User: The target is an ECF-subfamily RNA polymerase sigma-70 factor from Micromonosporaceae: MPKPDLDHLATIAAAGDIGALNVLLVTVRPEVLRVCARLLPNREDAEEACQDTLLAVARGLPRFEGRSAFRTWMYRLAMNRARSAYRRSGPAGPTAGADGLADVADPRRVSVVATTRLDLIDALARLRPELAEAVALCDVLGLSYAEIAVLHHVPEGTVKSRIHQARRELRKLLTA

The starting design is a 63-residue minibinder: SIKERAKIAAEQYSEGEFNLLMNVFLDPKDEKSRKMFKKLKKTWKKDPEEAFELFLEFLKENQ

Predicted complex (target, then binder):
């Protein structure tokens, strides 16, 4: 199946076409799930956030004005839902059941440098929200600086600066 | 060991999170880091555990 034009499909769905909405949601679900899995510690939370995101897409689509690509708008919804789910789960939440390694060292919390106690999701949660969102949209989700600039209503230079600062702060947190 | 940590990390980290880690730790001004970045992106597509192992070994050797 060729890749559908998501912007076109979203326009038709926003006008009230239920068939187009269903096709849109089915088409994007794998990508939304992948996005949610990038930010949440376990599959159950990622699947829940994915469902919440698809509902948010369906409910918000009539207000989608097309100022940005549909995929960019959808990623923003997914990021917001994943962040809400992460806060509900907390650091000790779903990962606490990852099988009995918590009582000595925490080897389930693999760090890049092997000596940090902080994993990537915890480090992202410690950044200012605008820095964390910019770097996640860019490095995790693959959005361009231009797409992020539109989403956040800031110049591309501001996006570049936020991403640079986020990466620097993450390096400190992940090596502390 | 690095090999054991890479196995666990590959099960816990997505491609996007690995990409973020690479951008955090690999210096684009350093030729070795640029070459490693390209190699890691390619390796991840085939074998995330191997990609993480290479990444962690690189960081250990180039602290």
């Amino acid at each position: 199946m060729p890749k559908p034009d998501l912007d076109h499909l979203a326009t038709i769905a926003a006008a009230g076409d239920i068939g187009a909405l269903n096709v849109l949601l089915v088409t994007v679900r794998p990508e939304v799930l992948r996005v949610c899995a990038r930010l949440l510690p376990n599959r159950e939370d990622a699947e829940e956030a994915c469902q919440d995101t698809l509902l948010a897409v369906a409910r918000g689509l009539p207000r989608f004005e097309g100022r940005s690509a549909f995929r960019t708008w959808m990623y923003r919804l997914a990021m917001n839902r994943a962040r809400s789910a992460y806060r509900r789960s907390g650091p000790a939440g779903p990962t606490a059941g990852a099988d009995g390694l918590a009582d000595v060292a925490d080897p389930r919390r693999v760090s890049v440098v092997a000596t940090t106690r902080l994993d990537l999701i915890d480090a992202l949660a410690r950044l200012r929200p605008e820095l964390a969102e910019a770097v996640a949209l860019c490095d995790v989700l693959g959005l361009s600086y231009a797409e992020i600039a539109v989403l956040h209503h800031v110049p591309e230079g501001t996006v570049k600066s936020r991403i640079h600062q986020a990466r620097r702060e993450l390096r400190k947190l992940l090596t502390a | 060991s690095i090999k054991e940590r890479a196995k666990i990390a590959a099960e816990q980290y997505s491609e996007g999170e690995f990409n973020l880690l690479m951008n955090v730790f690999l210096d684009p001004k350093d030729e070795k880091s640029r070459k490693m970045f390209k190699k890691l992106k390619k390796t991840w597509k085939k074998d995330p555990e191997e990609a993480f192992e290479l990444f962690l070994e690189f960081l250990k050797e180039n602290q």

Where do they meet?

Reply: Mostly along the binder's second helix, which lies against a nonpolar target surface including Leu120, Val140 and Leu170, bordered by Asp139, Arg167 and Arg171. All structures and outcomes here come from computer prediction, with nothing measured in an assay.

User: The binder's Asn19 hydrogen-bonds to the target's Asp139 backbone, and its Leu56 grazes the target's Val112. What about asparagine 19 to serine with leucine 56 to phenylalanine?

Reply: The mutant is computed to be neutral, so the start remains the running best. Ser19 keeps the hydrogen bond, suggesting a smaller polar group can serve. Phe56 meets the target's Thr115, while the binder's Phe25 loses the target's Val113.

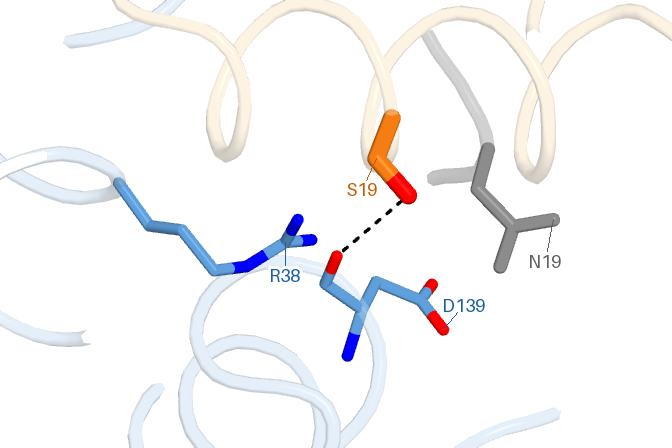
Asparagine 19 to serine near the target's Arg38 and Asp139, with the old side chain gray, the new orange and target residues blue. These views use one predicted model apiece and draw its polar contacts as dashes; the discussion ignores those that don't recur across predictions.

User: Valine 24 to tryptophan? The valine contacts the target's Arg167, Leu170 and Arg171, and its backbone hydrogen-bonds to Arg171.

Reply: That is computed to be strongly unfavorable. No reliable binding arrangement emerges, probably because the indole is too bulky for this space.

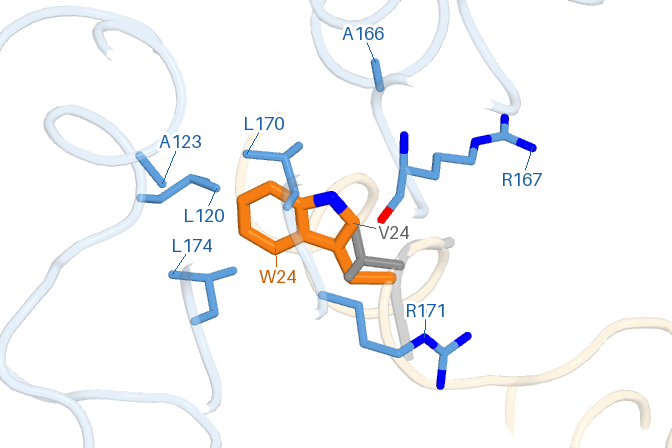
Valine 24 to tryptophan, overlaid on the earlier pose near the target's Arg167, Leu170 and Arg171.

User: In helix 1, Gln12 hydrogen-bonds to the target's Arg108 backbone. In helix 2, Phe25 rests against the target's Val113, Arg171, Leu174 and Thr175. How about glutamine 12 to arginine with phenylalanine 25 to tyrosine?

Reply: Together they are computed to be unfavorable. Arg12 forms a salt bridge with the target's Asp119 but sits near its like-charged Arg109. Tyr25 keeps only Val113 and Thr175. Either repulsion or lost packing could be responsible.

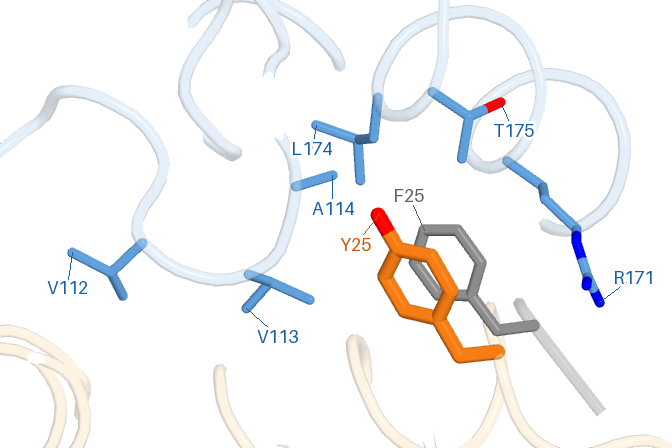
Phenylalanine 25 to tyrosine near the target's Val113, Arg171, Leu174 and Thr175.

User: Leu21 touches the target's Leu120. What about leucine 21 to valine, plus valine 24 to alanine beside the target's Arg167, Leu170 and Arg171?

Reply: The pair is computed to be unfavorable. The binder shifts, and although Val21 still reaches Leu120, Ala24 retains only Arg167. The smaller side chains may underfill the interface.

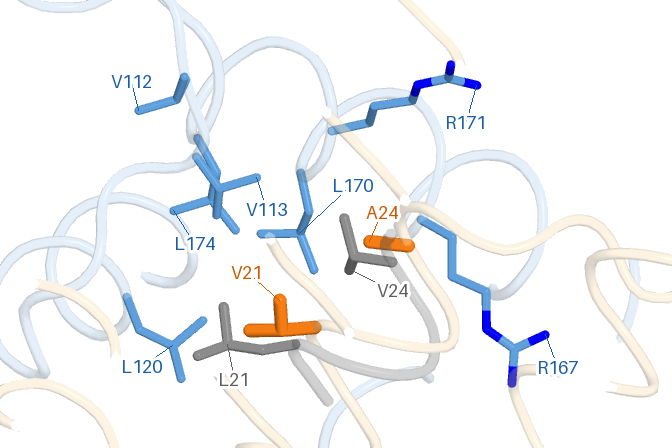
Leucine 21 to valine and valine 24 to alanine near the target's Leu120, Arg167 and Leu170.

User: Arg5, in helix 1, leans on the target's Val110. Asn23 contacts the target's Asp139 and Arg167, hydrogen-bonding to the former. Arginine 5 to glutamate with asparagine 23 to tyrosine?

Reply: This mutant is computed to be unfavorable. Glu5 only brushes the target's Ser111, and Tyr23 keeps its neighbors but lacks the hydrogen bond. Those from the binder's Asn19 and Val24 also disappear, so weakened polar anchoring may be the cost.

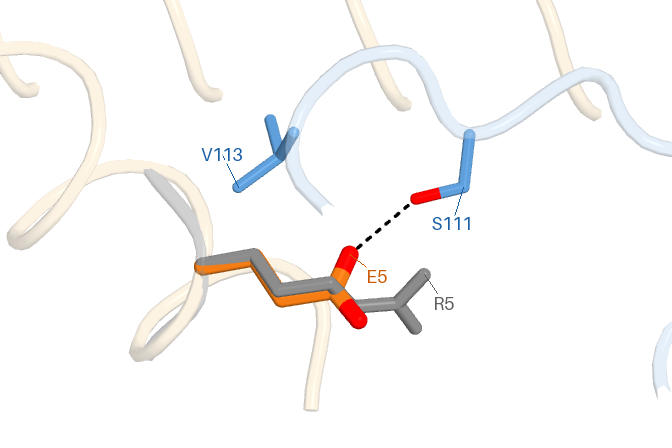
Arginine 5 to glutamate near the target's Ser111 and Val113, with the old binder overlaid on the new pose.

User: And phenylalanine 25 to valine alone, where the ring spans the target's Val113, Arg171, Leu174 and Thr175?

Reply: It is computed to be unfavorable. Only the Val113 contact survives. Valine is nonpolar but apparently too short to cover this patch.

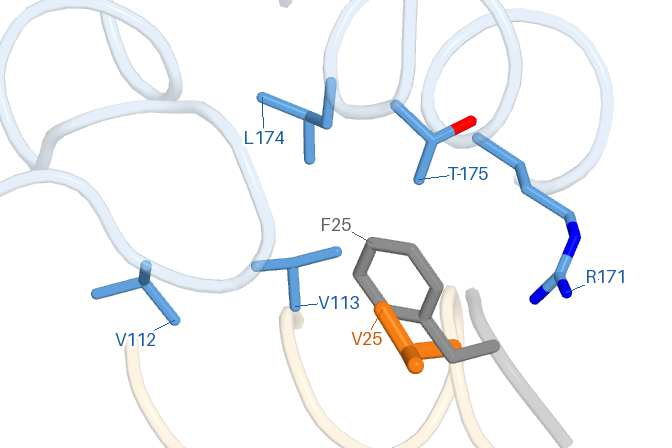
Phenylalanine 25 to valine near the target's Val113, Arg171, Leu174 and Thr175.

User: Suppose phenylalanine 25 to valine comes with leucine 56 to methionine, at the helix 4 position that grazes the target's Val112?

Reply: The combination is also computed to be unfavorable. Val25 has just a backbone hydrogen bond to the target's Arg171, and Met56 finds no lasting partner, so nothing seems to replace the ring's packing.

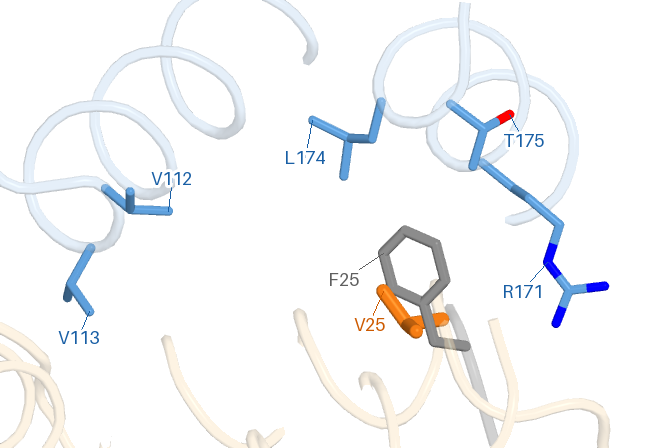
Phenylalanine 25 to valine beside the target's Arg171, Leu174 and Thr175.

User: Ser14, in a loop, lightly touches the target's Arg38. What about serine 14 to asparagine, with leucine 56 to phenylalanine near the target's Val112?

Reply: The effect is computed to be neutral, leaving the running best unchanged. The binder shifts, Asn14 meets the target's Leu39 and Tyr86, and Phe56 settles against Val112. The contacts don't explain why this brings no gain.

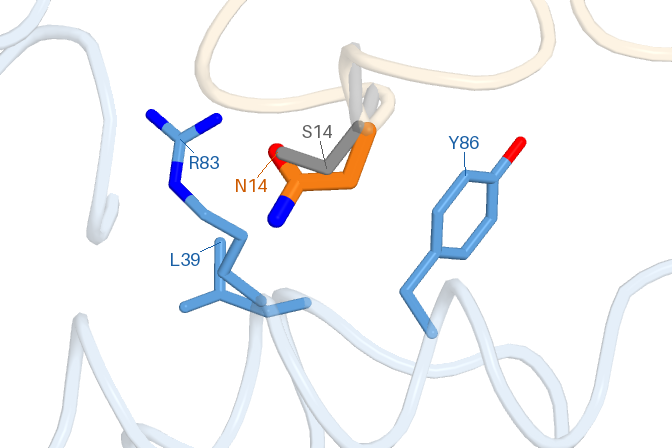
Serine 14 to asparagine near the target's Leu39, Arg83 and Tyr86, with the old binder overlaid on the new pose.

User: Next is valine 24 to glutamate, against the target's Arg167, Leu170 and Arg171, with leucine 59 to serine, in helix 4 without a stable target contact.

Reply: These are computed to be strongly unfavorable, and the binder's placement becomes uncertain. Burying a charge against Leu170 could be costly despite the nearby arginines, though Ser59 might also weaken the fold.

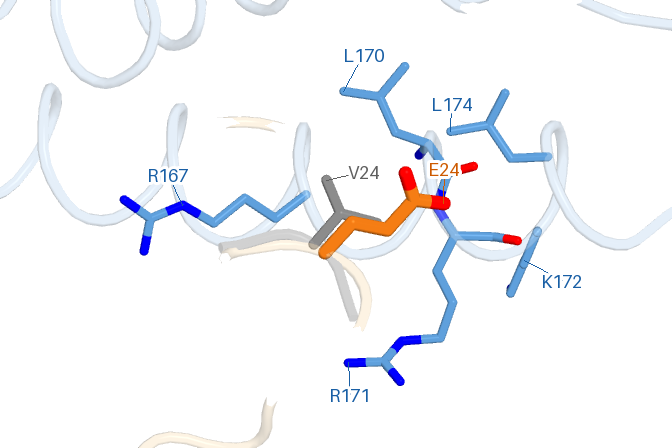
Valine 24 to glutamate, overlaid on the earlier pose near the target's Arg167, Leu170 and Arg171.

User: Phe55, also in helix 4, has no consistent target contact. Phenylalanine 55 to valine?

Reply: The substitution is computed to be unfavorable. Val55 merely skims the target's Val113, which doesn't explain the result. The ring may support the binder's own core.

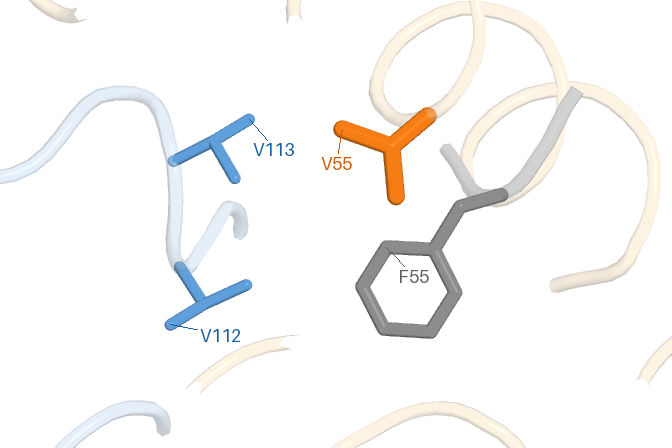
Phenylalanine 55 to valine near the target's Val112 and Val113.

User: Leu20 nestles among the target's Leu120, Leu124, Asp139, Val140 and Leu170, and Asn23 hydrogen-bonds to Asp139. How about leucine 20 to tyrosine with asparagine 23 to glutamine?

Reply: That mutant is computed to be strongly unfavorable, with no dependable pose. Tyrosine may overfill the pocket, or the longer glutamine may misplace its amide.

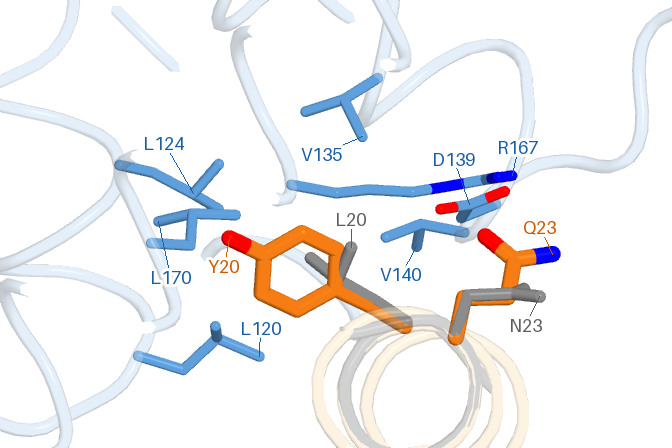
Leucine 20 to tyrosine and asparagine 23 to glutamine, overlaid on the earlier pose near the target's Leu124, Asp139 and Leu170.

User: Glu17, in helix 2, lies against the target's Leu120. Glutamate 17 to phenylalanine?

Reply: This is computed to be favorable and becomes the running best. Phe17 contacts the target's Leu39, Leu120, Ile121 and Val140, and the binder's Ser14 gains a hydrogen bond to the Leu39 backbone. An aromatic ring likely suits this greasy hollow better than a carboxylate.

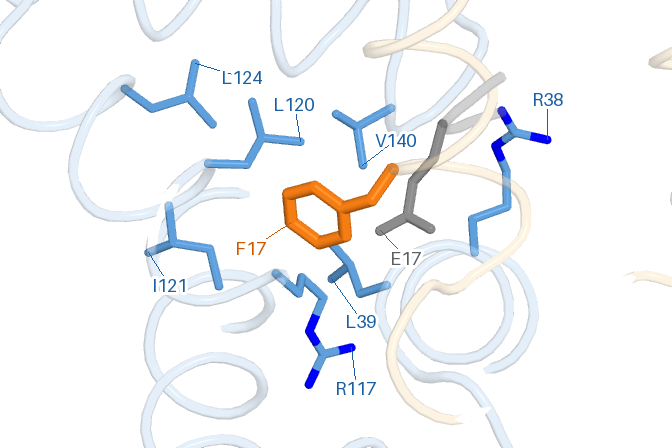
Glutamate 17 to phenylalanine among the target's Leu39, Leu120, Ile121 and Val140.

User: With Phe17 in place, Gln12 only brushes target residues such as Tyr86 and Arg117, and Leu56 grazes the target's Ser111 and Val113. Glutamine 12 to tyrosine with leucine 56 to tyrosine?

Reply: The pair is computed to be favorable, and both join Phe17 in the running best. Tyr12 lies against the target's Tyr86 and Ile121, with a backbone hydrogen bond to Tyr86, which the binder's Ser14 backbone also bonds to. Tyr56 has no persistent target contact, so Tyr12 is the likelier contributor, though neither is tried alone.

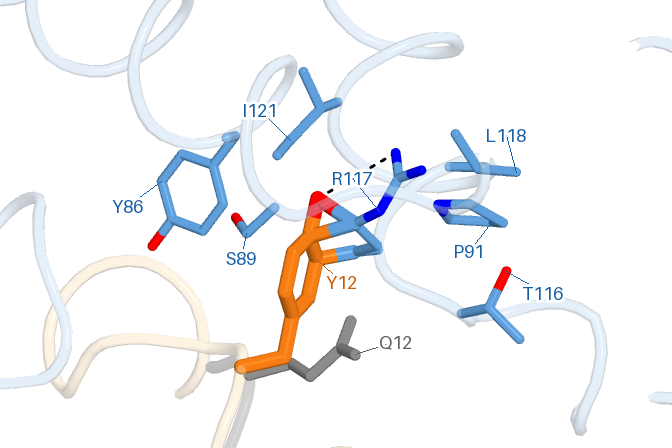
Glutamine 12 to tyrosine near the target's Tyr86, Arg117 and Ile121.

User: Glu11, in helix 1, hardly touches the target's Pro41. Glutamate 11 to phenylalanine?

Reply: It is computed to be unfavorable. Phe11 also just skims Pro41, and the binder's Ser14 loses its hydrogen bond to the target's Tyr86. The ring probably stays exposed, with little to bury against.

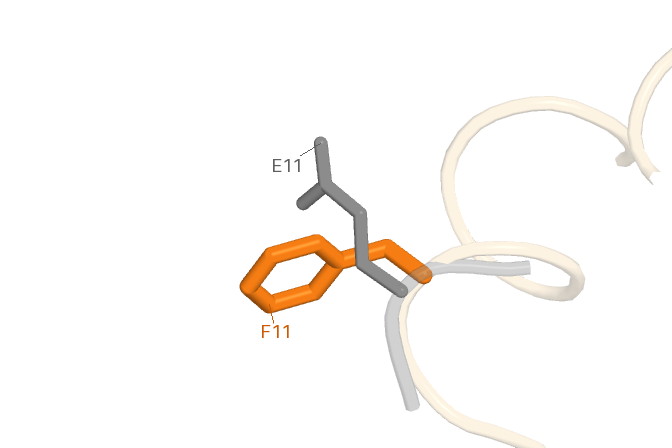
Glutamate 11 to phenylalanine, with no target residue close enough to draw.

User: Gly16, early in helix 2, makes a backbone-to-backbone hydrogen bond with the target's Arg38. Glycine 16 to proline?

Reply: Proline is computed to be strongly unfavorable here. It presses against the target's Arg38, Leu39 and Val140, but the hydrogen bond is gone and the binder's Tyr12 loses the target's Tyr86. Proline lacks a backbone NH, and its ring likely obstructs the close approach glycine allows.

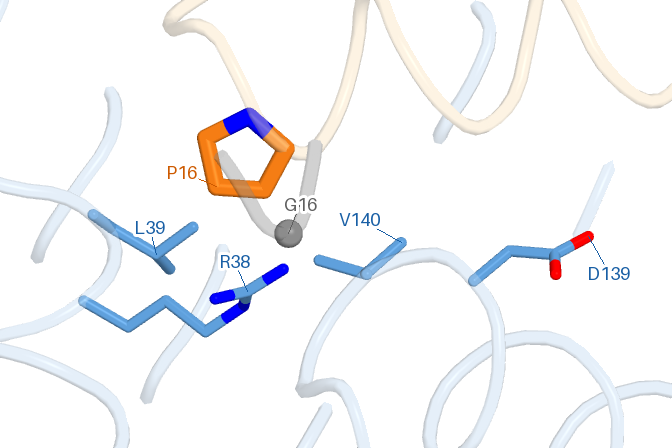
Glycine 16 to proline near the target's Arg38, Leu39 and Val140.

User: What about leucine 20 to isoleucine, in the pocket formed by the target's Leu120, Leu124, Asp139, Val140 and Leu170?

Reply: The swap is computed to be unfavorable. Ile20 misses Leu124 and Leu170, and the binder's Glu15 loses its salt bridge to the target's Arg38. Branching nearer the backbone seems to keep isoleucine from reaching as deep.

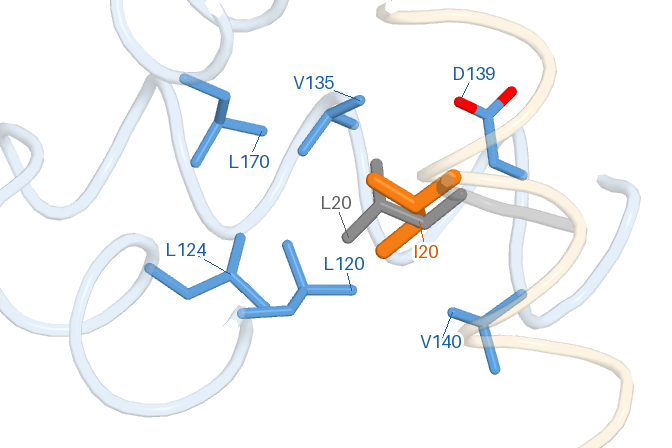
Leucine 20 to isoleucine among the target's Leu120, Leu124, Val140 and Leu170.

User: Phe25 now covers the target's Arg171, Leu174 and Thr175, with a backbone hydrogen bond to Arg171. Phenylalanine 25 to glutamine?

Reply: That is computed to be unfavorable. Gln25 makes only glancing contact with those residues. As with valine, losing the broad nonpolar ring is the probable cause.

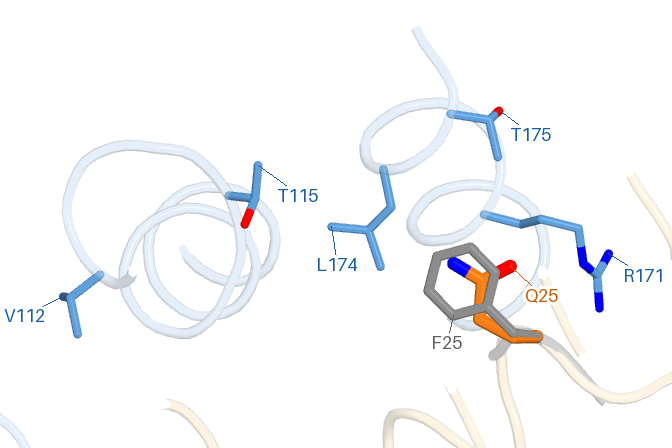
Phenylalanine 25 to glutamine near the target's Arg171, Leu174 and Thr175.

User: Which design is best overall?

Reply: The one carrying Tyr12, Phe17 and Tyr56, which is computed to be favorable relative to the start and has a confidently predicted interface: SIKERAKIAAEYYSEGFFNLLMNVFLDPKDEKSRKMFKKLKKTWKKDPEEAFELFYEFLKENQ

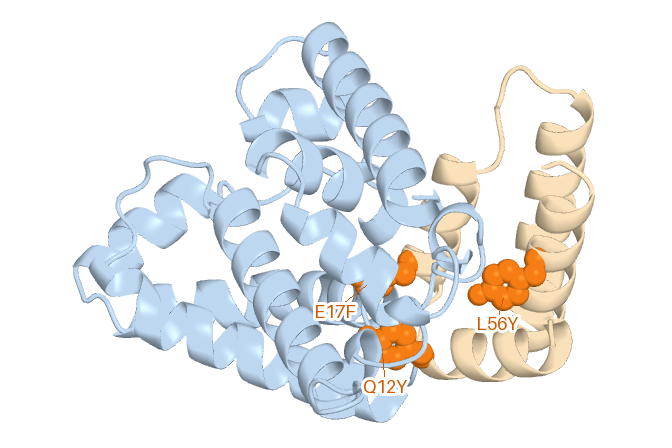
The final complex, with the target pale blue, the binder pale orange and side chains that differ from the start as orange spheres.

User: What does this target want from a binder?

Reply: The predictions favor a nonpolar helix face with closely fitted side chains. That means phenylalanine at 17 by the target's Leu39 and Leu120, leucine at 20 reaching its Leu124 and Leu170, compact valine at 24, and phenylalanine at 25 over its Leu174 and Thr175. Tyrosine at 12, against the target's Tyr86, probably helps.

Around that face, they favor keeping the binder's Ser14, Glu15 and Gly16 beside the target's Arg38, and small hydrogen-bonding groups at 19 and 23 for its Asp139. They disfavor proline at 16, isoleucine at 20, great bulk and possibly charge at 24, smaller side chains at 25 or 55, and an aromatic ring at 11, where the target offers little to pack against.